# Designing a minibinder against a MarR-type domain from Cellulomonas

The target is a helix-turn-helix MarR-type domain-containing protein from Cellulomonas, and the binder is a helical chain of 94 residues.

Target sequence: MPPTPTDRDLADLAELVLAVARDLQSPRARADGVPTLTPTETAVIRYLHGHPGASPSAVADATGLQRSNLSTTLRSLEGKGLVERTHDEHDRRAVVLRPTAQAADDIARLRRQWADRLAGALGDDAGGVAEATALLDRLERRLGPRA

Starting binder: GISDAQVRRIFDKYFSEFVDEKRRLVADGMDIDDAFVEAFIRHFDLLMDELEAAAGDDADSEENTALFERVGASFGREADPAFDRLEAELRAAQ

Folding the sequences together gives this model.
């Protein structure tokens, strides 16, 4: 049975997550030709990548964004060519959001870049990736706006 | 240069048009939150275009950027309660 984490252990984990996230998002780590995205833009496009066809209200619920913040974020993503907004063919009251082909390509390039950077940093010491992923997935679900 | 009053009048104009569009979309059956997003995106570009035209070559200046942000924040605080009342009204009618 693993030992119960201390407050210090939890605080250290949080600081390391923030530090790694900042490093992965830094300009020197970014692939050429991929638009710079804010954290809010990233959250929205990441959600839409997994839930194409979602309504704006569904995105707001999932991300916890207020309507005005979501609106400006969607406008920005549309302007960058990363999201398309259309009306449902069978119900003009339904607005649907989809990532564009360009967004899919950009996401694929970013995911390859992140994987390469992490693999390079871990080198021979690559154990624990699955466990870390599972932990961070649990934290995201429980800290998110629906927790 | 452009004044606080001029910027405020531009915000007032496009807020009025935004509200009218939101009412129309909801009357046509659109979800209230979806209607907000749709109407906002349609009118935000027009608002920004008019602000840039009114400010001219100096639209990106630090002074004008601060002015737009200051008036926009003040406008948002005043508009939120009216918007909440409108939304409550529209939800009750459904």
């Amino acid at each position: 049975m693993p030992p119960t984490p201390t407050d210090r252990d939890l605080a250290d984990l949080a600081e390391l997550v923030l530090a790694v996230a900042r490093d992965l998002q830094s300009p020197r780590a970014r692939a050429d030709g991929v638009p710079t995205l804010t954290p809010t833009e990233t959250a929205v496009i990441r959600y839409l990548h997994g839930h194409p066809g979602a309504s704006p209200s569904a995105v707001a619920d999932a991300t916890g964004l207020q309507r005005s913040n979501l609106s400006t974020t969607l406008r920005s993503l549309e302007g960058k060519g990363l999201v398309e907004r259309t009306h449902d063919e069978h119900d003009r009251r339904a607005v649907v959001l989809r990532p564009t082909a360009q967004a899919a390509d950009d996401i694929a390039r970013l995911r390859r870049q992140w994987a390469d950077r992490l693999a390079g940093a871990l080198g021979d010491d690559a154990g624990g990736v699955a466990e870390a992923t599972a932990l961070l997935d649990r934290l995201e679900r429980r800290l998110g706006p629906r927790a | 240069g452009i004044s606080d009053a001029q910027v405020r009048r531009i915000f007032d104009k496009y807020f009025s048009e935004f509200v009218d569009e939101k009412r129309r979309l909801v009357a046509d059956g659109m979800d209230i939150d979806d209607a907000f997003v749709e109407a906002f995106i349609r009118h935000f570009d027009l608002l920004m275009d008019e602000l840039e035209a009114a400010a001219g070559d100096d639209a990106d200046s630090e002074e004008n950027t601060a002015l737009f942000e200051r008036v926009g924040a003040s406008f948002g605080r005043e508009a939120d309660p009216a918007f909440d009342r409108l939304e409550a009204e529209l939800r009750a009618a459904q």

The target site includes helical residues (Pro56, Ser57, Ala60, Arg67, Ser68, Leu70, Ser71, Thr72, Leu74, Arg75, Glu78), strand residues (Arg85, His87, Val95) and neighboring loops.

All structures here are computed, and each effect comes from comparing predicted interfaces rather than from measurement. Every step makes replacements in the reference, the best binder so far. The first reference is the starting binder, which has no reliably predicted position on the target.

## Step 1: Lys22His/Phe40Lys/Ile41Leu/Phe83Trp

Binder Lys22 lies in helix 1, Phe40 and Ile41 in helix 2, and Phe83 in helix 3; none has an assignable contact yet. The predicted effect is negative. The variant's placement is also uncertain, so contacts offer no explanation.

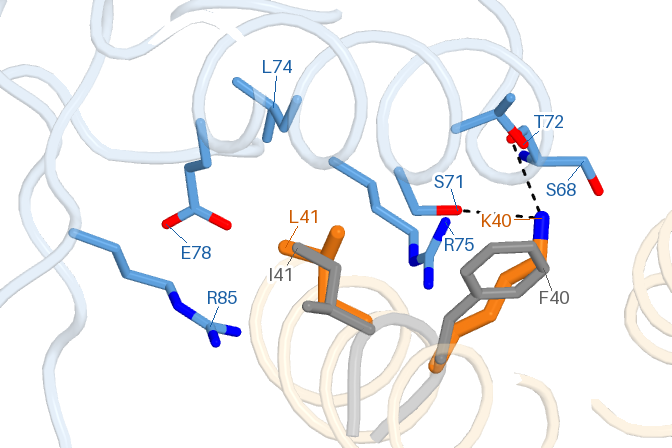
Ile41Leu and Phe40Lys near target Ser71, Thr72 and Arg75, with old side chains gray, new ones orange and target residues blue. Here and below, any dashes link polar atoms that lie close in one sampled model; the text counts only contacts that most of the models share.

## Step 2: Gly29Trp/Ile41Tyr/Arg42Tyr/Glu87Gln

These replacements span a binder loop (Gly29), helix 2 (Ile41, Arg42) and helix 3 (Glu87), all without known partners. Together they have a negative predicted effect. No dependable binding mode emerges to show why.

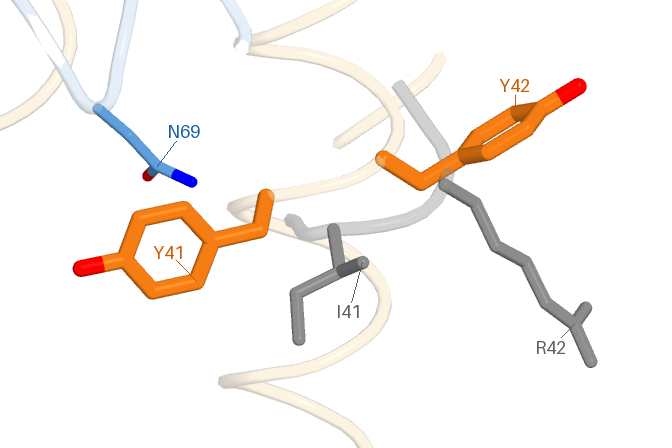
Ile41Tyr and Arg42Tyr with target Asn69, the old binder superimposed on the new pose.

## Step 3: Asp31Tyr

Binder Asp31, a loop residue with no established contact, becomes aromatic. The predicted effect is negative, and the complex remains too uncertain to interpret.

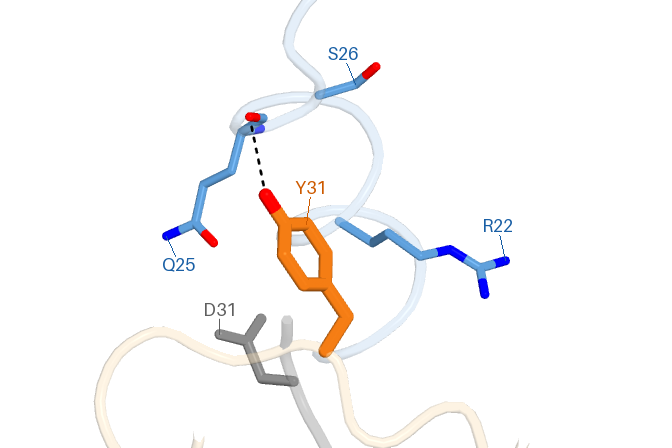
Asp31Tyr with target Arg22, Gln25 and Ser26, the old binder superimposed on the new pose.

## Step 4: Glu87Asp

Binder Glu87, in helix 3 and without a defined partner, loses one methylene but keeps its charge. The predicted effect is positive, and this variant becomes the reference.

The binder now has a credible placement, with Asp87 forming a salt bridge to target Arg67. The shorter side chain may position its carboxylate better, though that may not explain the whole change.

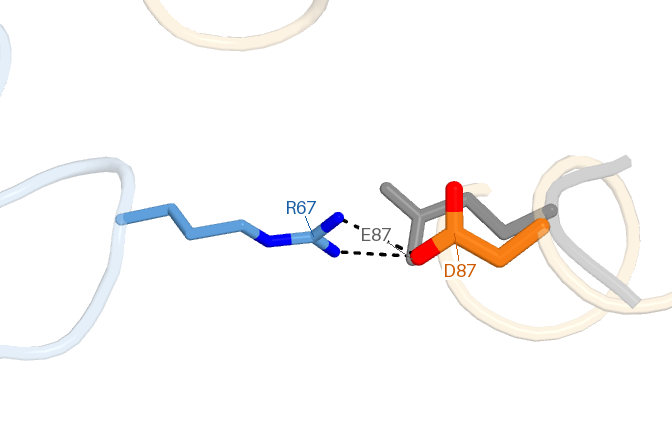
Glu87Asp with target Arg67.

## Step 5: Ser74Asp

Binder Ser74, in helix 3, has no persistent contact with the target. Adding a charge here has a neutral predicted effect, and the reference stays. Asp74 finds no partner either, which probably explains the indifference.

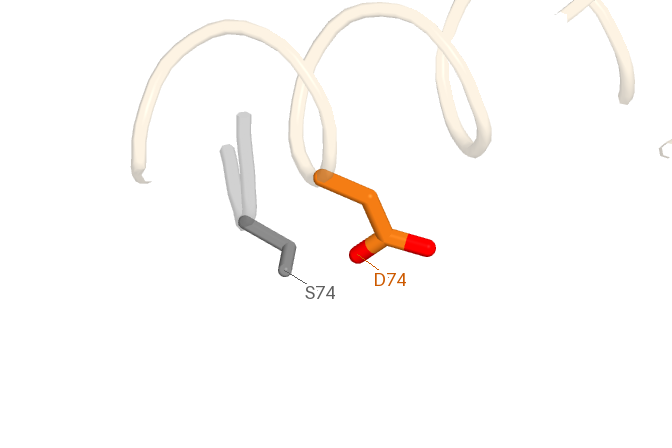
Ser74Asp, with no target residue close enough to draw.

## Step 6: Phe36Trp

Binder Phe36, in helix 2, rests against target Arg67 and Ser68. With the larger ring, the predicted effect is negligible, so phenylalanine is kept.

Trp36 covers the same residues, suggesting that either ring serves. Elsewhere, binder Asp80 gains a hydrogen bond to target Ser68, while binder Ile41 leaves target Arg75.

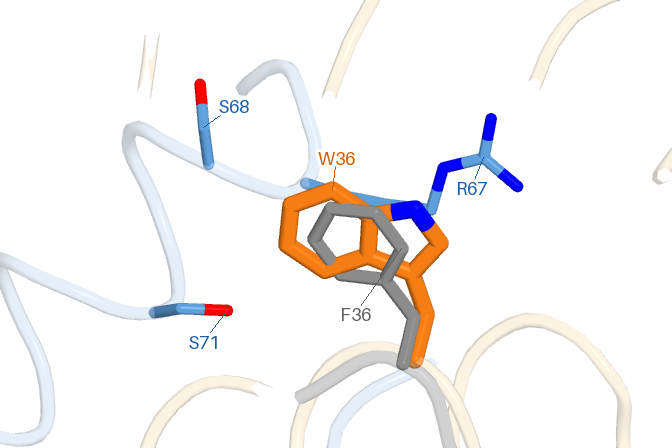
Phe36Trp with target Arg67, Ser68 and Ser71.

## Step 7: Asp33Ala/Phe36Val/Phe44Met/Asp45Asn

Along binder helix 2, Asp33 and Asp45 form salt bridges with target Arg67 and Arg75, respectively. Phe36 and Phe44 lie against those same arginines. The predicted effect is strongly negative.

The binder can no longer be placed reliably. Removing both charge pairing and aromatic packing is a plausible cause, but the individual contributions cannot be separated.

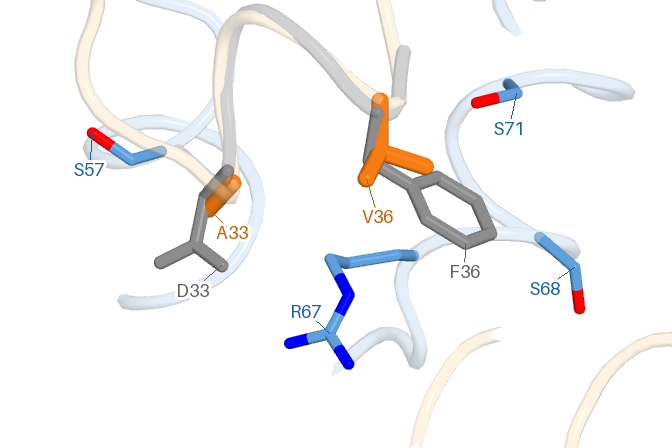
Phe36Val and Asp33Ala with target Ser57, Arg67, Ser68 and Ser71.

## Step 8: Val37Ala/Glu38Ser/Asp45Glu/Phe83Leu

Binder Val37 contacts target Pro56 and Ser71, while binder Glu38 and Asp45 pair with target Arg85 and Arg75, respectively. Binder Phe83 grazes target Arg67. A large negative effect is predicted.

Again the placement becomes uncertain. Trimming Val37 and Glu38 may remove needed packing and a salt bridge, although the other replacements could contribute.

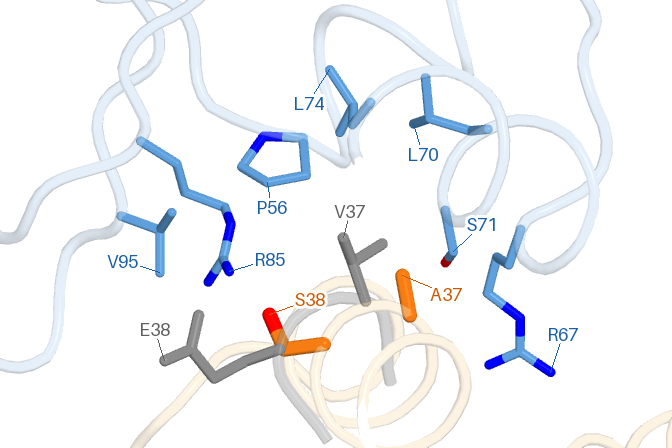
Val37Ala and Glu38Ser with target Pro56, Ser71 and Arg85, the variant superimposed on the earlier design's pose.

## Step 9: Phe36Met

The binder ring lying against target Arg67 and Ser68 gives way to a flexible hydrophobic chain. This single replacement has a strongly negative predicted effect.

No reliable binding mode survives. Since tryptophan is tolerated, position 36 seems to need more than hydrophobicity, probably a flat, rigid face against the arginine.

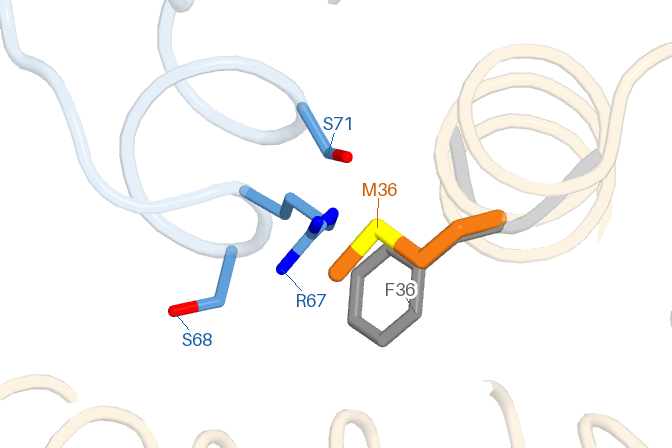
Phe36Met with target Arg67, Ser68 and Ser71.

## Step 10: Asp45Thr/Asp84Asn

Binder Asp45 forms a salt bridge with target Arg75, whereas Asp84, in helix 3, has no lasting contact. The predicted effect is strongly positive, and both replacements enter the reference.

Thr45 hydrogen-bonds to Arg75, and Asn84 remains unengaged. Binder Glu38 gains packing on target Val95, and binder Asp33 settles against target Ser57, though near the like-charged target Asp61. Binder Asp34 loses a hydrogen bond to Ser57, and binder Asp87 its bridge to target Arg67. The helix may be seating better overall, but neither replacement can be credited alone.

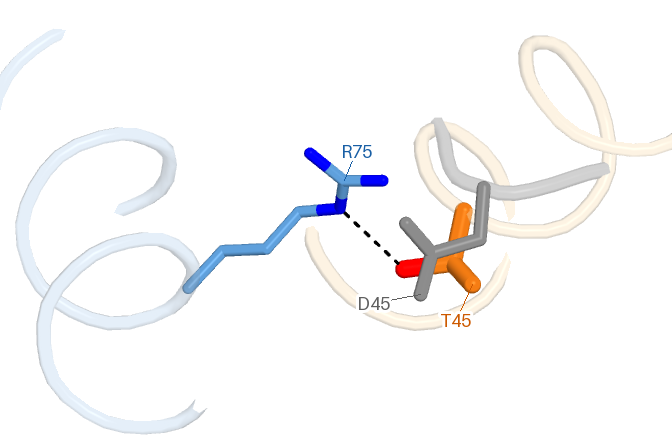
Asp45Thr with target Arg75.

## Step 11: Asp33Thr/Phe44Tyr/Pro81Ala/Phe83Tyr

Binder Asp33 hydrogen-bonds to target Ser57 and pairs with Arg67, close to target Asp61. Binder Phe44 covers target Thr72 and Arg75, binder Phe83 touches Arg67, and binder Pro81 has no regular partner. The combined predicted effect is positive, making this the reference.

Thr33 and Tyr83 both hydrogen-bond to Arg67, Tyr44 preserves the earlier packing, and Ala81 stays out of contact. Relief of repulsion from Asp61 may help, as may removing a proline from helix 3.

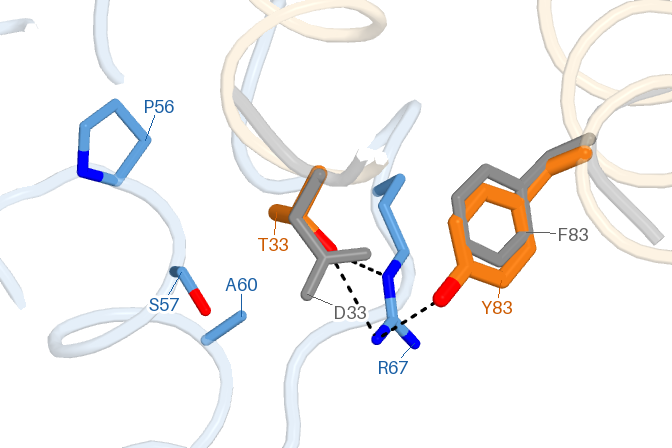
Asp33Thr and Phe83Tyr with target Pro56, Ser57, Ala60 and Arg67.

## Step 12: Glu38Asp/Ile41Thr

Binder Glu38 forms a salt bridge with target Arg85, hydrogen-bonds to His87 and touches Val95. Binder Ile41 packs against target Ser71, Arg75 and Arg85. Shortening both gives a negative predicted effect.

Asp38 holds no steady contact, Thr41 only brushes Ser71 and Arg85, and binder Asp34 leaves Val95. The smaller side chains apparently lack the necessary reach.

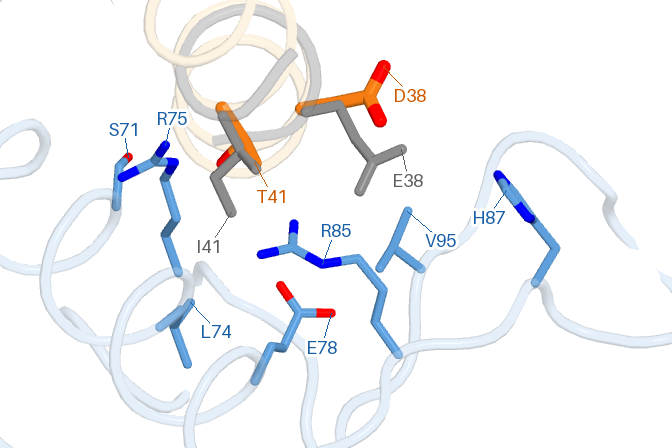
Ile41Thr and Glu38Asp with target Ser71, Arg75, Arg85, His87 and Val95.

## Step 13: Phe36Glu/Glu38Gln/Phe40Tyr/Thr45Asp

Binder Phe36 and Phe40 together cover target Arg67, Ser68, Ser71 and Thr72. Binder Glu38 engages target Arg85, His87 and Val95, and binder Thr45 bonds to target Arg75. The predicted effect is negative and large.

Glu36 touches Arg67 without forming a salt bridge, and Gln38 trades Arg85 and His87 for the backbone of target Arg93. Binder Tyr40 and Tyr44 both lose Thr72. Asp45 regains its salt bridge, which seemingly cannot offset these losses.

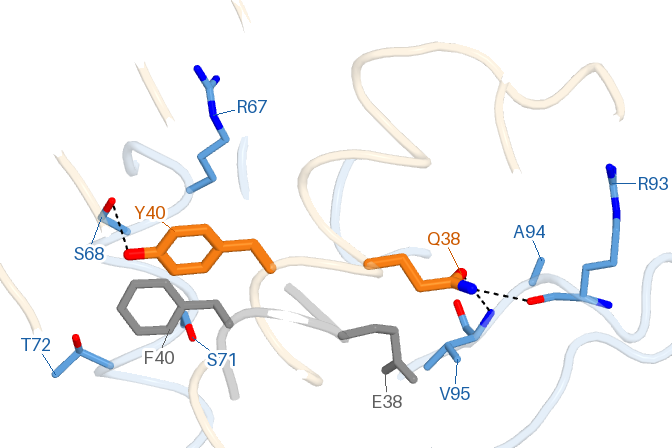
Phe40Tyr and Glu38Gln with target Ser68, Ser71, Thr72, Arg93 and Val95.

## Step 14: Asp34Glu/Phe36Ile

Binder Asp34 touches target Pro56 and Val95 and hydrogen-bonds to the Ser57 backbone, while binder Phe36 lies on target Arg67 and Ser68. For this pair, the predicted effect is strongly negative.

The binder loses its defined placement. This fits the apparent need for a ring at position 36, but leaves the contribution of Glu34 unresolved.

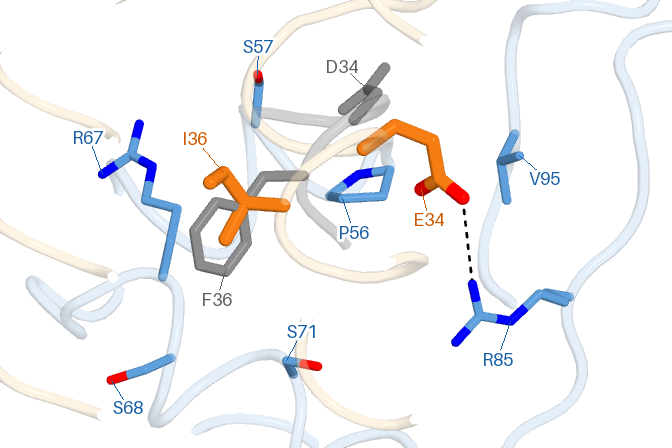
Asp34Glu and Phe36Ile with target Pro56, Ser57, Arg67, Ser68 and Val95.

## Step 15: Phe36Tyr/Val37Phe

Binder Phe36, against target Arg67 and Ser68, gains a hydroxyl, and binder Val37, against target Pro56, becomes aromatic. The result is a large negative predicted effect.

Tyr36 adds a hydrogen bond to the Ser68 backbone, and Phe37 extends to target Ala60, Arg67, Leu70 and Ser71. However, binder Thr33 loses its bond to Arg67, and binder Asp34 leaves target Pro56 and Val95 while gaining a bond to Ser57. The added bulk may displace this end of helix 2, though neither replacement is tested alone.

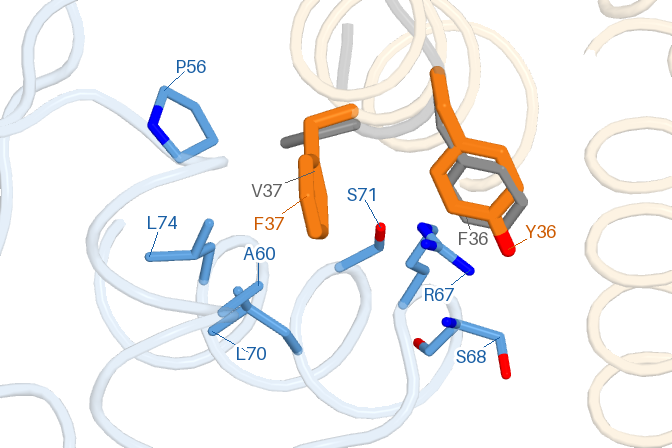
Val37Phe and Phe36Tyr with target Pro56, Ala60, Arg67, Ser68 and Leu70.

## Step 16: Tyr83Phe

Binder Tyr83 both packs against and hydrogen-bonds to target Arg67. Removing its hydroxyl has an essentially neutral predicted effect, and tyrosine stays.

Phe83 retains the packing. The hydrogen bond therefore seems dispensable, and the gain in step 11 probably comes from the other replacements.

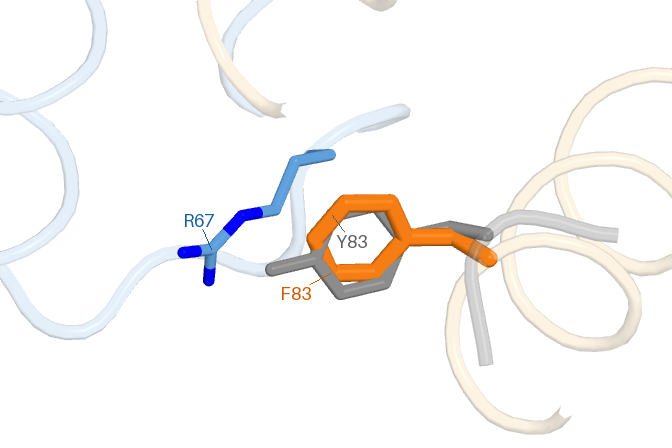
Tyr83Phe with target Arg67.

## Step 17: Thr33Trp

Binder Thr33 touches target Ser57 and Arg67 and hydrogen-bonds to the latter. With tryptophan here, the predicted effect is negative.

Trp33 additionally reaches target Pro56, Ala60 and Leu70, but the hydrogen bond disappears. Binder Asp34 gives up Pro56 and the Ser57 backbone, bonding instead to the backbone of target Val95. Broader packing apparently fails to repay the disturbed polar contacts.

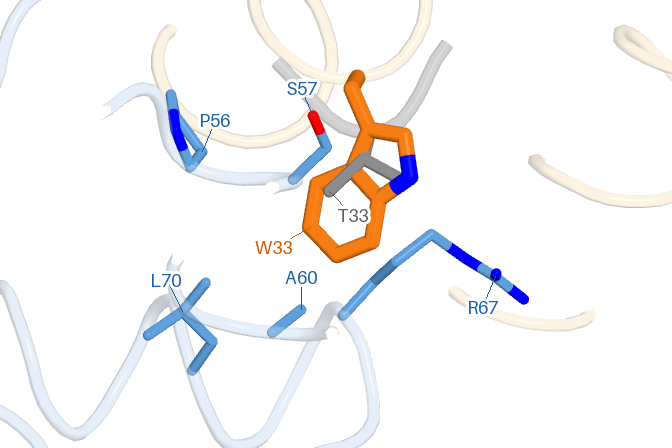
Thr33Trp with target Pro56, Ser57, Ala60, Arg67 and Leu70.

## What the target wants from a binder

The best design comes from step 11 and carries Asp33Thr/Phe44Tyr/Asp45Thr/Pro81Ala/Phe83Tyr/Asp84Asn/Glu87Asp. Its predicted interface is confident and far better than that of the starting binder.

Final binder: GISDAQVRRIFDKYFSEFVDEKRRLVADGMDITDAFVEAFIRHYTLLMDELEAAAGDDADSEENTALFERVGASFGREADAAYNRLDAELRAAQ

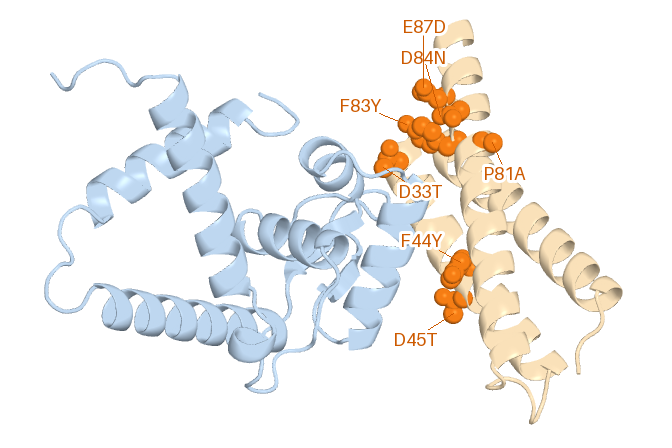
The final complex, with the target pale blue, the binder pale orange and side chains that differ from the start as orange spheres.

The predictions favor an interface carried by binder helix 2. Position 36 needs an aromatic face, phenylalanine or tryptophan, against target Arg67 and Ser68. Binder Phe40, Ile41 and Tyr44 continue the packing across target Ser71, Thr72 and Arg75, while compact binder Val37 meets target Pro56.

Around this core, the favored designs place neutral threonines at 33 and 45 to hydrogen-bond with target Arg67 and Arg75. Binder Asp34 meets the target Ser57 backbone, and binder Glu38 has the length to reach target Arg85 and His87. Support comes from binder Met30 against target Arg93 and Val95, binder Asp80 at target Ser68, and either phenylalanine or tyrosine at binder position 83.

The predictions disfavor losing the ring at 36 and placing tryptophan at 33. Less certainly, because these replacements come in combinations, they disfavor a large ring at 37 and shorter side chains at 38 and 41. Despite the site's many arginines, they reward a well-fitted helix more consistently than an extra salt bridge or added bulk.